The target is a glutaredoxin domain-containing protein from asterids, possibly a single domain of it.

Target sequence: MVIVTRLVANKAVVIFSKSSCCICHSIRTLICSFGANPTVYELDEHPDGQLIERELKALGCKPCIPSVFIGQELIGGANEIMSMHLRGHLVPMLIKERAIWL

Starting nanobody, numbered sequentially along the chain: QVQLQESGGGLEQAGDSLRLSCAASGLTSSFYYMGWFRQAPGKEREFVAYISTRRGTTYYTNSVKGRFTISRDNAKNTVYLQMNSLKPEDTAVYYCARAANYPYDDSDKAYDYWGQGTQVTVSS

In silico complex, binder last:
């Protein structure tokens, strides 16, 4: 079992981040603004951070942060989240995966 | 190395059903999307449907909604397209494809691996 699979299990929203990453903070803030409570892993502070980065790159995450999972599905990075939001798909997905309630 | 192989294409009559299969090998993650596209002669390749690997979330283009069903057998690493109520307009080469990230639009840009295609011909 890869470590990313374990970390996203049973979580509505997971964000892989670094504490020094401004774009990561913006994506976290956006998702929180809809009432979600994402699980955030700061890879620069995580004991397995380098292994997690390697796994994220192998999944196709370029850059490896931010990487956002909703409902244990890889959405992608900042571009994918912003595109999903602008097309009106992000909030409905958060509702569907019970990351927020309306 | 990721390889995708479609099968199950053929000649059918309007109103009939056909099931396409896409066998995948060389995939090392469980976080991706599988899609079907089709290309009729002289036309652009168009999106048909996708399914997510983890949750089985599906999405369909409007012209096939209610007639086509995409599904996945995780044990066999195989994705299916069940095509019911076939129309001559469904005649095309059907391609299986894989996307690493959420395919947030209908374009083929999110898909990085493609099969060779299987011909489906629907006669009236």
């Amino acid at each position: 079992m890869v470590i990313v699979t374990r970390l996203v299990a049973n979580k509505a929203v997971v964000i892989f981040s670094k504490s020094s990453c401004c774009i990561c903070h913006s994506i976290r803030t956006l998702i929180c603004s809809f009432g979600a409570n994402p699980t955030v892993y700061e890879l620069d502070e995580h004991p397995d951070g380098q292994l997690i980065e390697r796994e994220l790159k192998a999944l196709g995450c370029k850059p490896c942060i931010p990487s956002v999972f909703i409902g244990q599905e890889l959405i992608g990075g900042a571009n994918e989240i912003m595109s999903m939001h602008l097309r009106g798909h992000l909030v409905p997905m958060l509702i569907k995966e019970r990351a927020i309630w309306l | 190395q990721v390889q995708l192989q479609e099968s199950g294409g053929g000649l059918e009559q309007a109103g009939d059903s056909l099931r396409l299969s896409c066998a995948a090998s060389g995939l090392t993650s469980s976080f991706y999307y599988m899609g079907w596209f089709r290309q009729a002669p002289g036309k652009e390749r168009e999106f048909v449907a996708y399914i997510s690997t983890r949750r089985g979330t599906t999405y369909y283009t409007n012209s096939v909604k209610g007639r086509f069903t995409i599904s996945r057998d995780n044990a066999k690493n195989t994705v299916y397209l069940q095509m019911n109520s076939l129309k001559p307009e469904d005649t095309a080469v059907y391609y299986c494809a894989r996307a690493a990230n959420y395919p947030y639009d209908d374009s083929d840009k999110a898909y990085d691996y493609w099969g060779q295609g299987t011909q489906v011909t629907v006669s009236s």

All structures and effects on binding described here are computed predictions, not measurements.

The first design combines Tyr33Phe in CDR1 with Tyr104Phe in CDR3 and is predicted to be deleterious. Tyr33 hydrogen bonds to the backbone of target Leu74, whereas phenylalanine, lacking the hydroxyl, only grazes that strand. At binder position 104, packing shifts from target Glu80 and Ser83 to Met84. Either replacement could be responsible, and the starting nanobody remains the parent sequence.

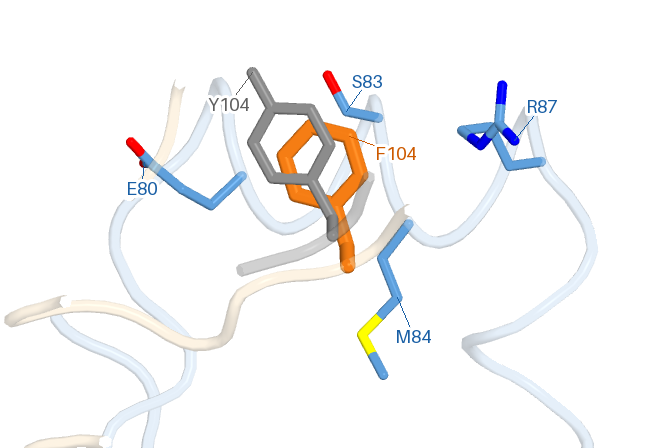
Tyr104Phe beside target Glu80, Ser83, Met84 and Arg87, with the old side chain gray, the new one orange and target residues blue. In every panel, a dashed line is a polar contact in that particular model; only those that persist from model to model count as bonds in the text.

Arg54Glu in CDR2 is predicted to be damaging. Both residues make only marginal contact with target Gln72 and Glu73, and binder Tyr102 loses its packing against target Met93. A negative charge near Glu73 may be unfavorable, although the direct contacts explain little.

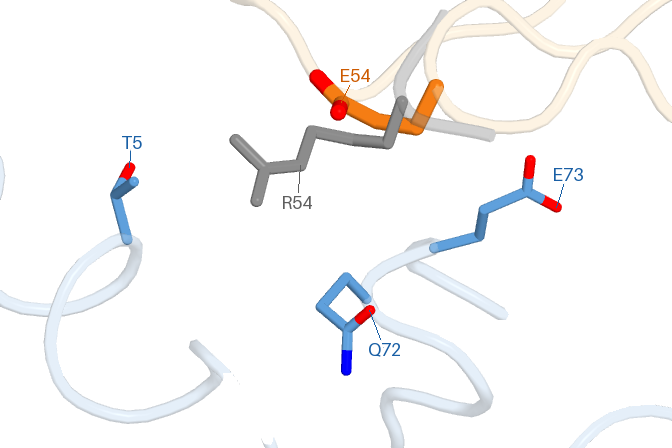
Arg54Glu with target Thr5, Gln72 and Glu73.

A strongly deleterious effect is predicted for Phe31Ile in CDR1. Phe31 rests on a largely hydrophobic patch formed by target Val4, Thr5, Val8, Leu59, Phe69 and Gln72. With isoleucine, the nanobody cannot be placed reliably, suggesting that a shorter, branched side chain is a poor substitute for the broad ring.

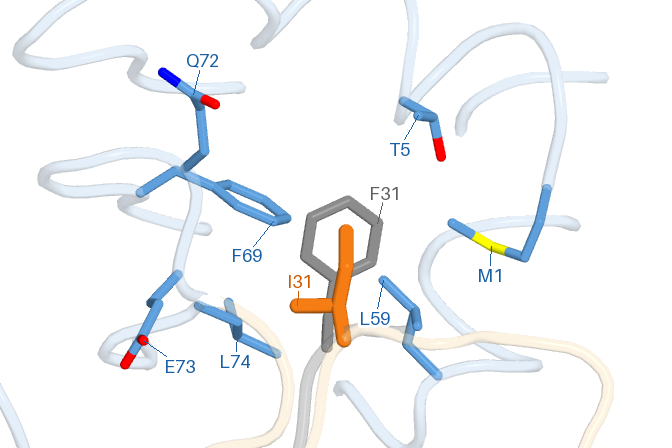
Phe31Ile with target residues including Thr5, Leu59 and Phe69.

Arg54Gln is predicted to be neutral. Where arginine makes only glancing contact, glutamine packs against target Glu73 and hydrogen bonds to it through the binder backbone. The positive charge therefore seems dispensable here, but the replacement brings no advantage and is not kept.

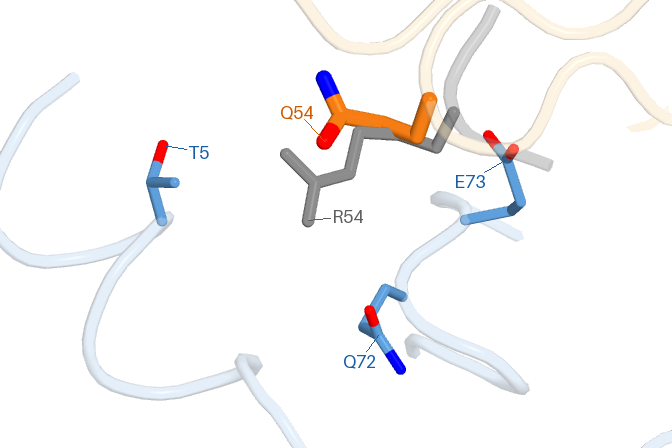
Arg54Gln with target Thr5, Gln72 and Glu73.

Together, Tyr33Trp and the CDR3 replacement Asn101Thr are predicted to be beneficial. Tryptophan, whose ring NH is a donor, preserves the hydrogen bond to the backbone of target Leu74. Threonine keeps the asparagine's contacts with target Gly76 and Glu80, including the hydrogen bond to Glu80, and adds packing on Leu74 and Ile75. Binder Thr57 and Tyr59 also reach target Lys96 and His89, respectively. Fuller coverage of the strand may explain the gain, though neither replacement can be credited alone. This design becomes the parent sequence.

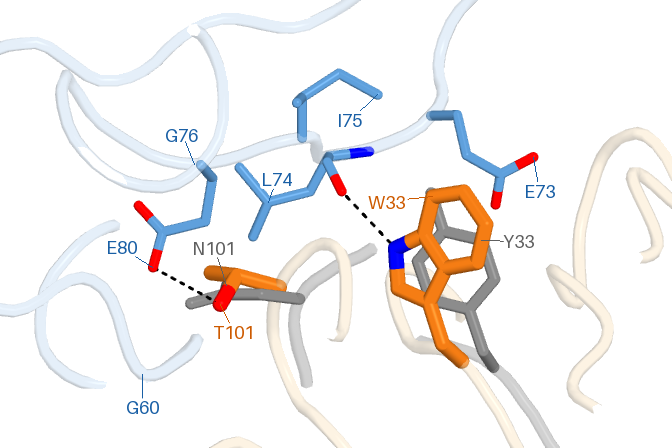
Asn101Thr and Tyr33Trp with target Gly60, Glu73 to Gly76, and Glu80.

The pairing of Arg54Thr with Pro103Met in CDR3 is predicted to be severely damaging. In the parent sequence, Arg54 now packs against and hydrogen bonds with target Gln72 and Glu73, while Pro103 merely brushes target Arg87. The design yields no dependable binding mode. Lost CDR2 contacts or a CDR3 loop loosened by removal of the proline could each account for this.

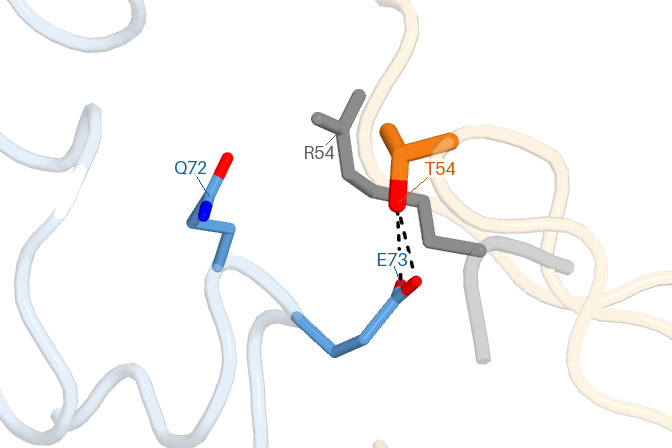
Arg54Thr with target Gln72 and Glu73.

Phe31Leu is predicted to be deleterious. Leucine gives up the ring's packing on target Thr5 and Val8 and only skims Leu59, Phe69 and Gln72. Binder Tyr102 and Tyr104 gain contacts with target Ser83, but these apparently do not compensate. Hydrophobicity alone seems insufficient at position 31.

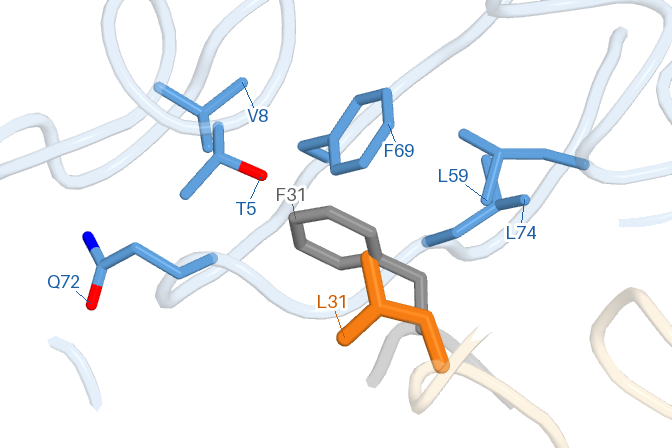
Phe31Leu with target residues including Thr5, Val8, Leu59 and Phe69.

For Ser52Trp in CDR2, the prediction is strongly deleterious. The small serine sits against target Glu73 and hydrogen bonds to it, while tryptophan leaves the binding orientation uncertain. The indole probably cannot fit so close to the target strand, and the hydroxyl is lost as well.

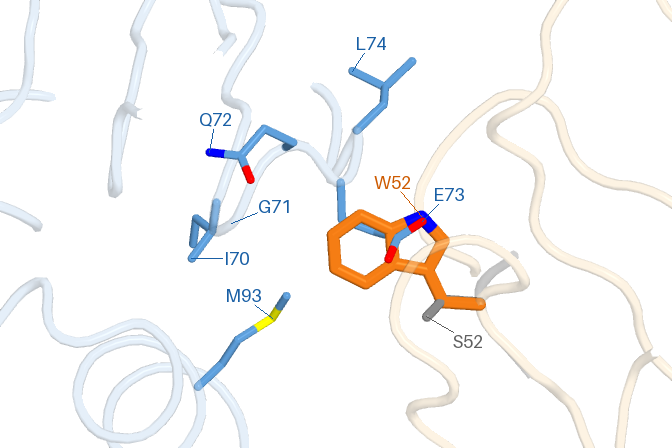
Ser52Trp laid onto the parent's pose, with target Ile70 to Leu74 and Met93.

Phe31Arg is predicted to be highly damaging. The ring's packing on target Thr5, Val8, Leu59, Phe69 and Gln72 gives way to a complex that cannot be modelled with confidence. A flexible, charged side chain is probably ill suited to this mostly nonpolar surface.

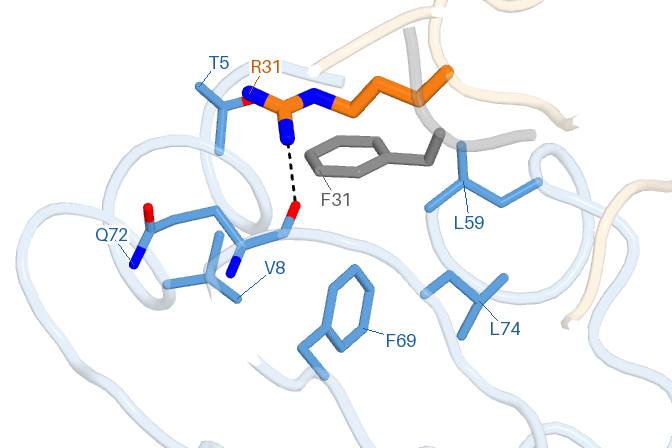
Phe31Arg with target residues including Val8, Leu59, Phe69 and Gln72.

Replacement Tyr102Asn in CDR3 is predicted to be severely deleterious. Tyr102 forms a backbone-to-backbone hydrogen bond with target Ile75, packs on Ile75 and Met84, and hydrogen bonds to His89. No credible pose emerges with asparagine. Since it could in principle make the same backbone bond, the large aromatic side chain is likely what holds the loop in place.

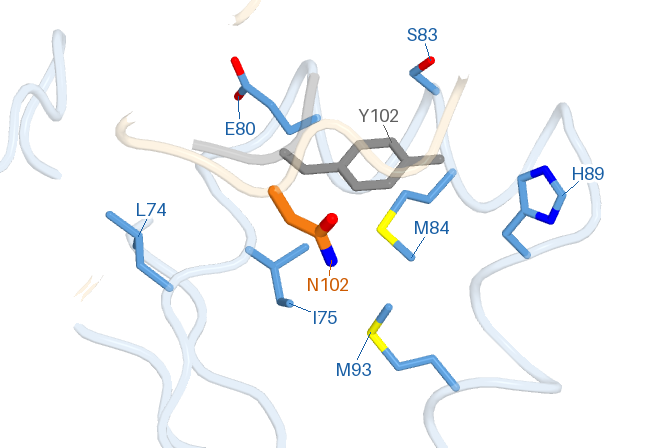
Tyr102Asn with target residues including Ile75, Met84, His89 and Met93.

Thr101Phe is predicted to be advantageous. Phenylalanine forfeits the hydrogen bond to target Glu80 but retains packing on Leu74, Ile75, Gly76 and Glu80 and extends to the loop residues Gly60 and Cys61. Binder Tyr102 regains target Met93, whereas binder Trp33 and Arg54 lose their hydrogen bonds to the backbones of target Leu74 and Gln72. The added nonpolar coverage appears to outweigh these polar losses, and the design is adopted as the parent sequence.

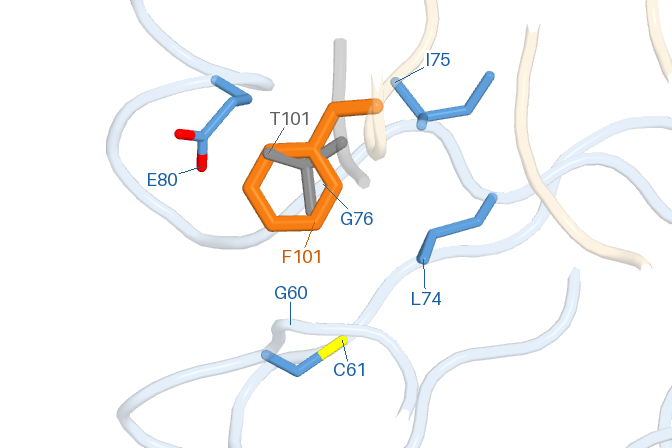
Thr101Phe with target Gly60, Cys61, Leu74 to Gly76, and Glu80.

Introducing Ser29His and Phe31Arg together in CDR1 is predicted to be damaging. Histidine packs on target Leu59, which serine hardly reaches. Arginine also contacts Leu59 and hydrogen bonds to the backbone of target Gln72, but abandons Val4, Thr5, Val8 and Phe69. The penalty is milder than for Phe31Arg alone, yet the parent sequence has also changed, so the difference cannot be assigned to His29.

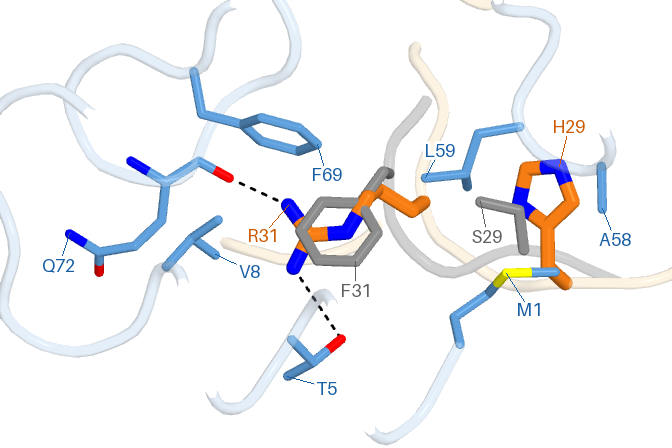
Phe31Arg and Ser29His with target residues including Thr5, Val8, Leu59 and Gln72.

A beneficial effect is predicted for Ala110Leu in CDR3. Neither residue makes persistent contact with the target. Elsewhere, binder Tyr102 moves its backbone hydrogen bond from target Leu74 to Ile75 and bonds to His89, and binder Tyr104 gains packing on target Glu80. Packing of Phe101 on target Ile75 and of Tyr102 on target Met93 is lost. Leucine may influence the loop's shape, but the contacts offer no direct explanation. The replacement joins the parent sequence.

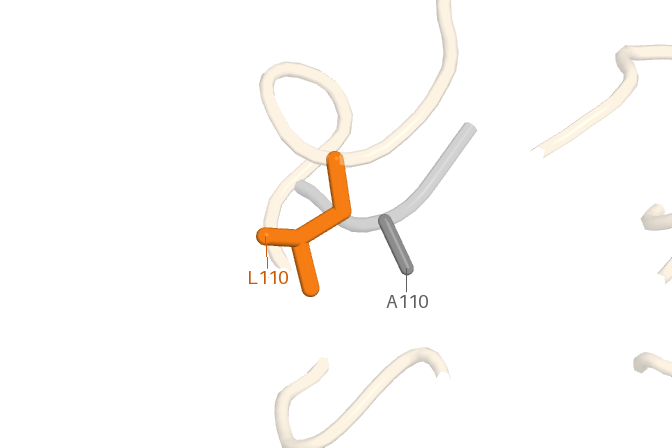
Ala110Leu, with no target residue near enough to be drawn.

Arg55Asp in CDR2 is predicted to be strongly damaging. Arg55 packs on target Glu73, hydrogen bonds to it through the binder backbone, and forms a salt bridge with target Glu97. Aspartate loses these interactions and puts a negative charge beside Glu73, probably turning attraction into repulsion.

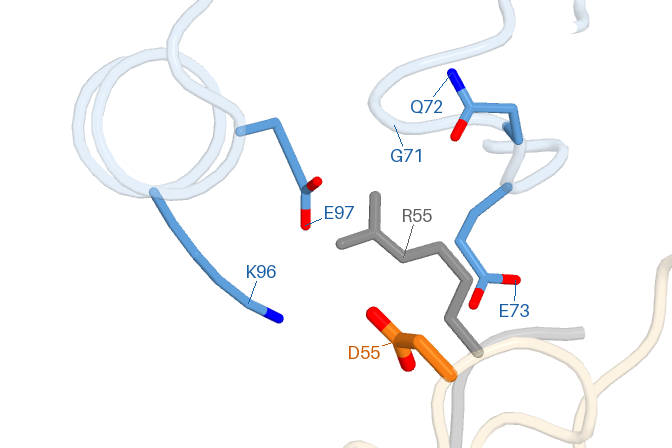
Arg55Asp with target residues including Glu73, Lys96 and Glu97.

The design carrying Asp105Thr in CDR3 is predicted to be deleterious. Threonine still packs against target Arg87 but cannot reproduce the aspartate's salt bridge, and binder Tyr102 loses its hydrogen bond to target His89. The charge pair thus appears to contribute more than packing alone.

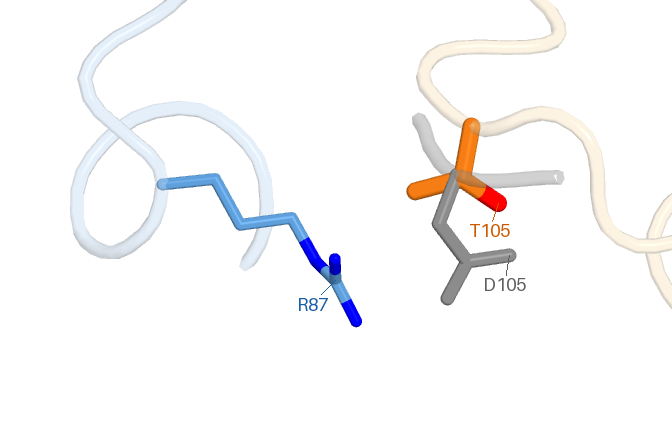
Asp105Thr with target Arg87.

Phe31Ser is predicted to be highly deleterious. In place of the ring's packing on target Val4, Thr5, Val8, Leu59 and Phe69, serine makes only faint contact with Leu59 and Gln72 to Leu74. It is presumably too small and polar to cover the patch, and the parent sequence is unchanged.

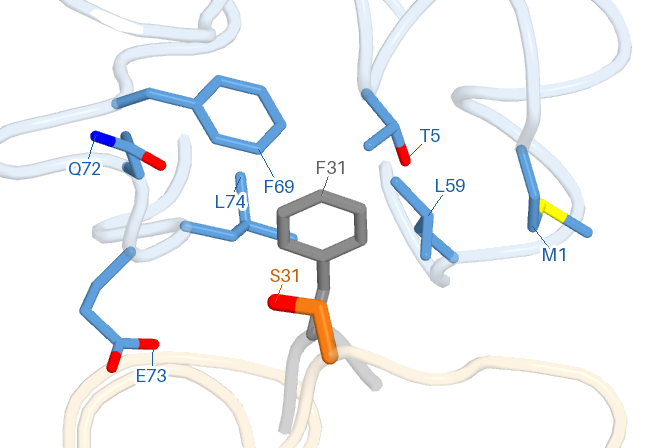
Phe31Ser with target residues including Thr5, Leu59, Phe69 and Gln72.

The best design carries Tyr33Trp, Asn101Phe (by way of threonine) and Ala110Leu. It has a confidently modelled interface and is predicted to bind far better than the starting nanobody.

Final sequence: QVQLQESGGGLEQAGDSLRLSCAASGLTSSFYWMGWFRQAPGKEREFVAYISTRRGTTYYTNSVKGRFTISRDNAKNTVYLQMNSLKPEDTAVYYCARAAFYPYDDSDKLYDYWGQGTQVTVSS

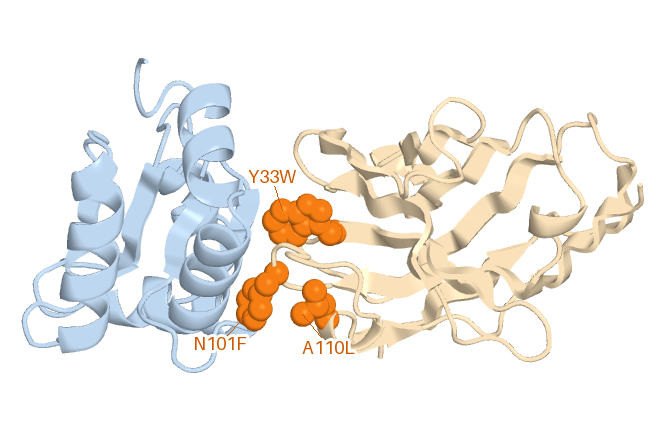
The whole final complex, with the target pale blue, the binder pale orange and side chains that differ from the start as orange spheres.

Against this target, the predictions favor aromatic side chains at three binder positions: Phe31 on the target's Val4, Thr5, Val8, Leu59 and Phe69 patch, Phe101 reaching from its Leu74 strand to Gly60 and Cys61, and Tyr102 against its Ile75, Met84 and His89. They also favor complementary polar groups, with a small Ser52 bonded to target Glu73, a basic Arg55 paired with target Glu97, and an acidic Asp105 paired with target Arg87. Binder Trp33 and Tyr104 add packing on target Glu73 and the Glu80 to Arg87 helix, respectively, although neither is tested alone, and Leu110 seems to help indirectly. Position 54 accepts arginine or glutamine. The changes to avoid are aliphatic, small or charged residues at 31, bulk at 52, negative charge at 54 or 55, loss of the ring at 102, and loss of the acid at 105.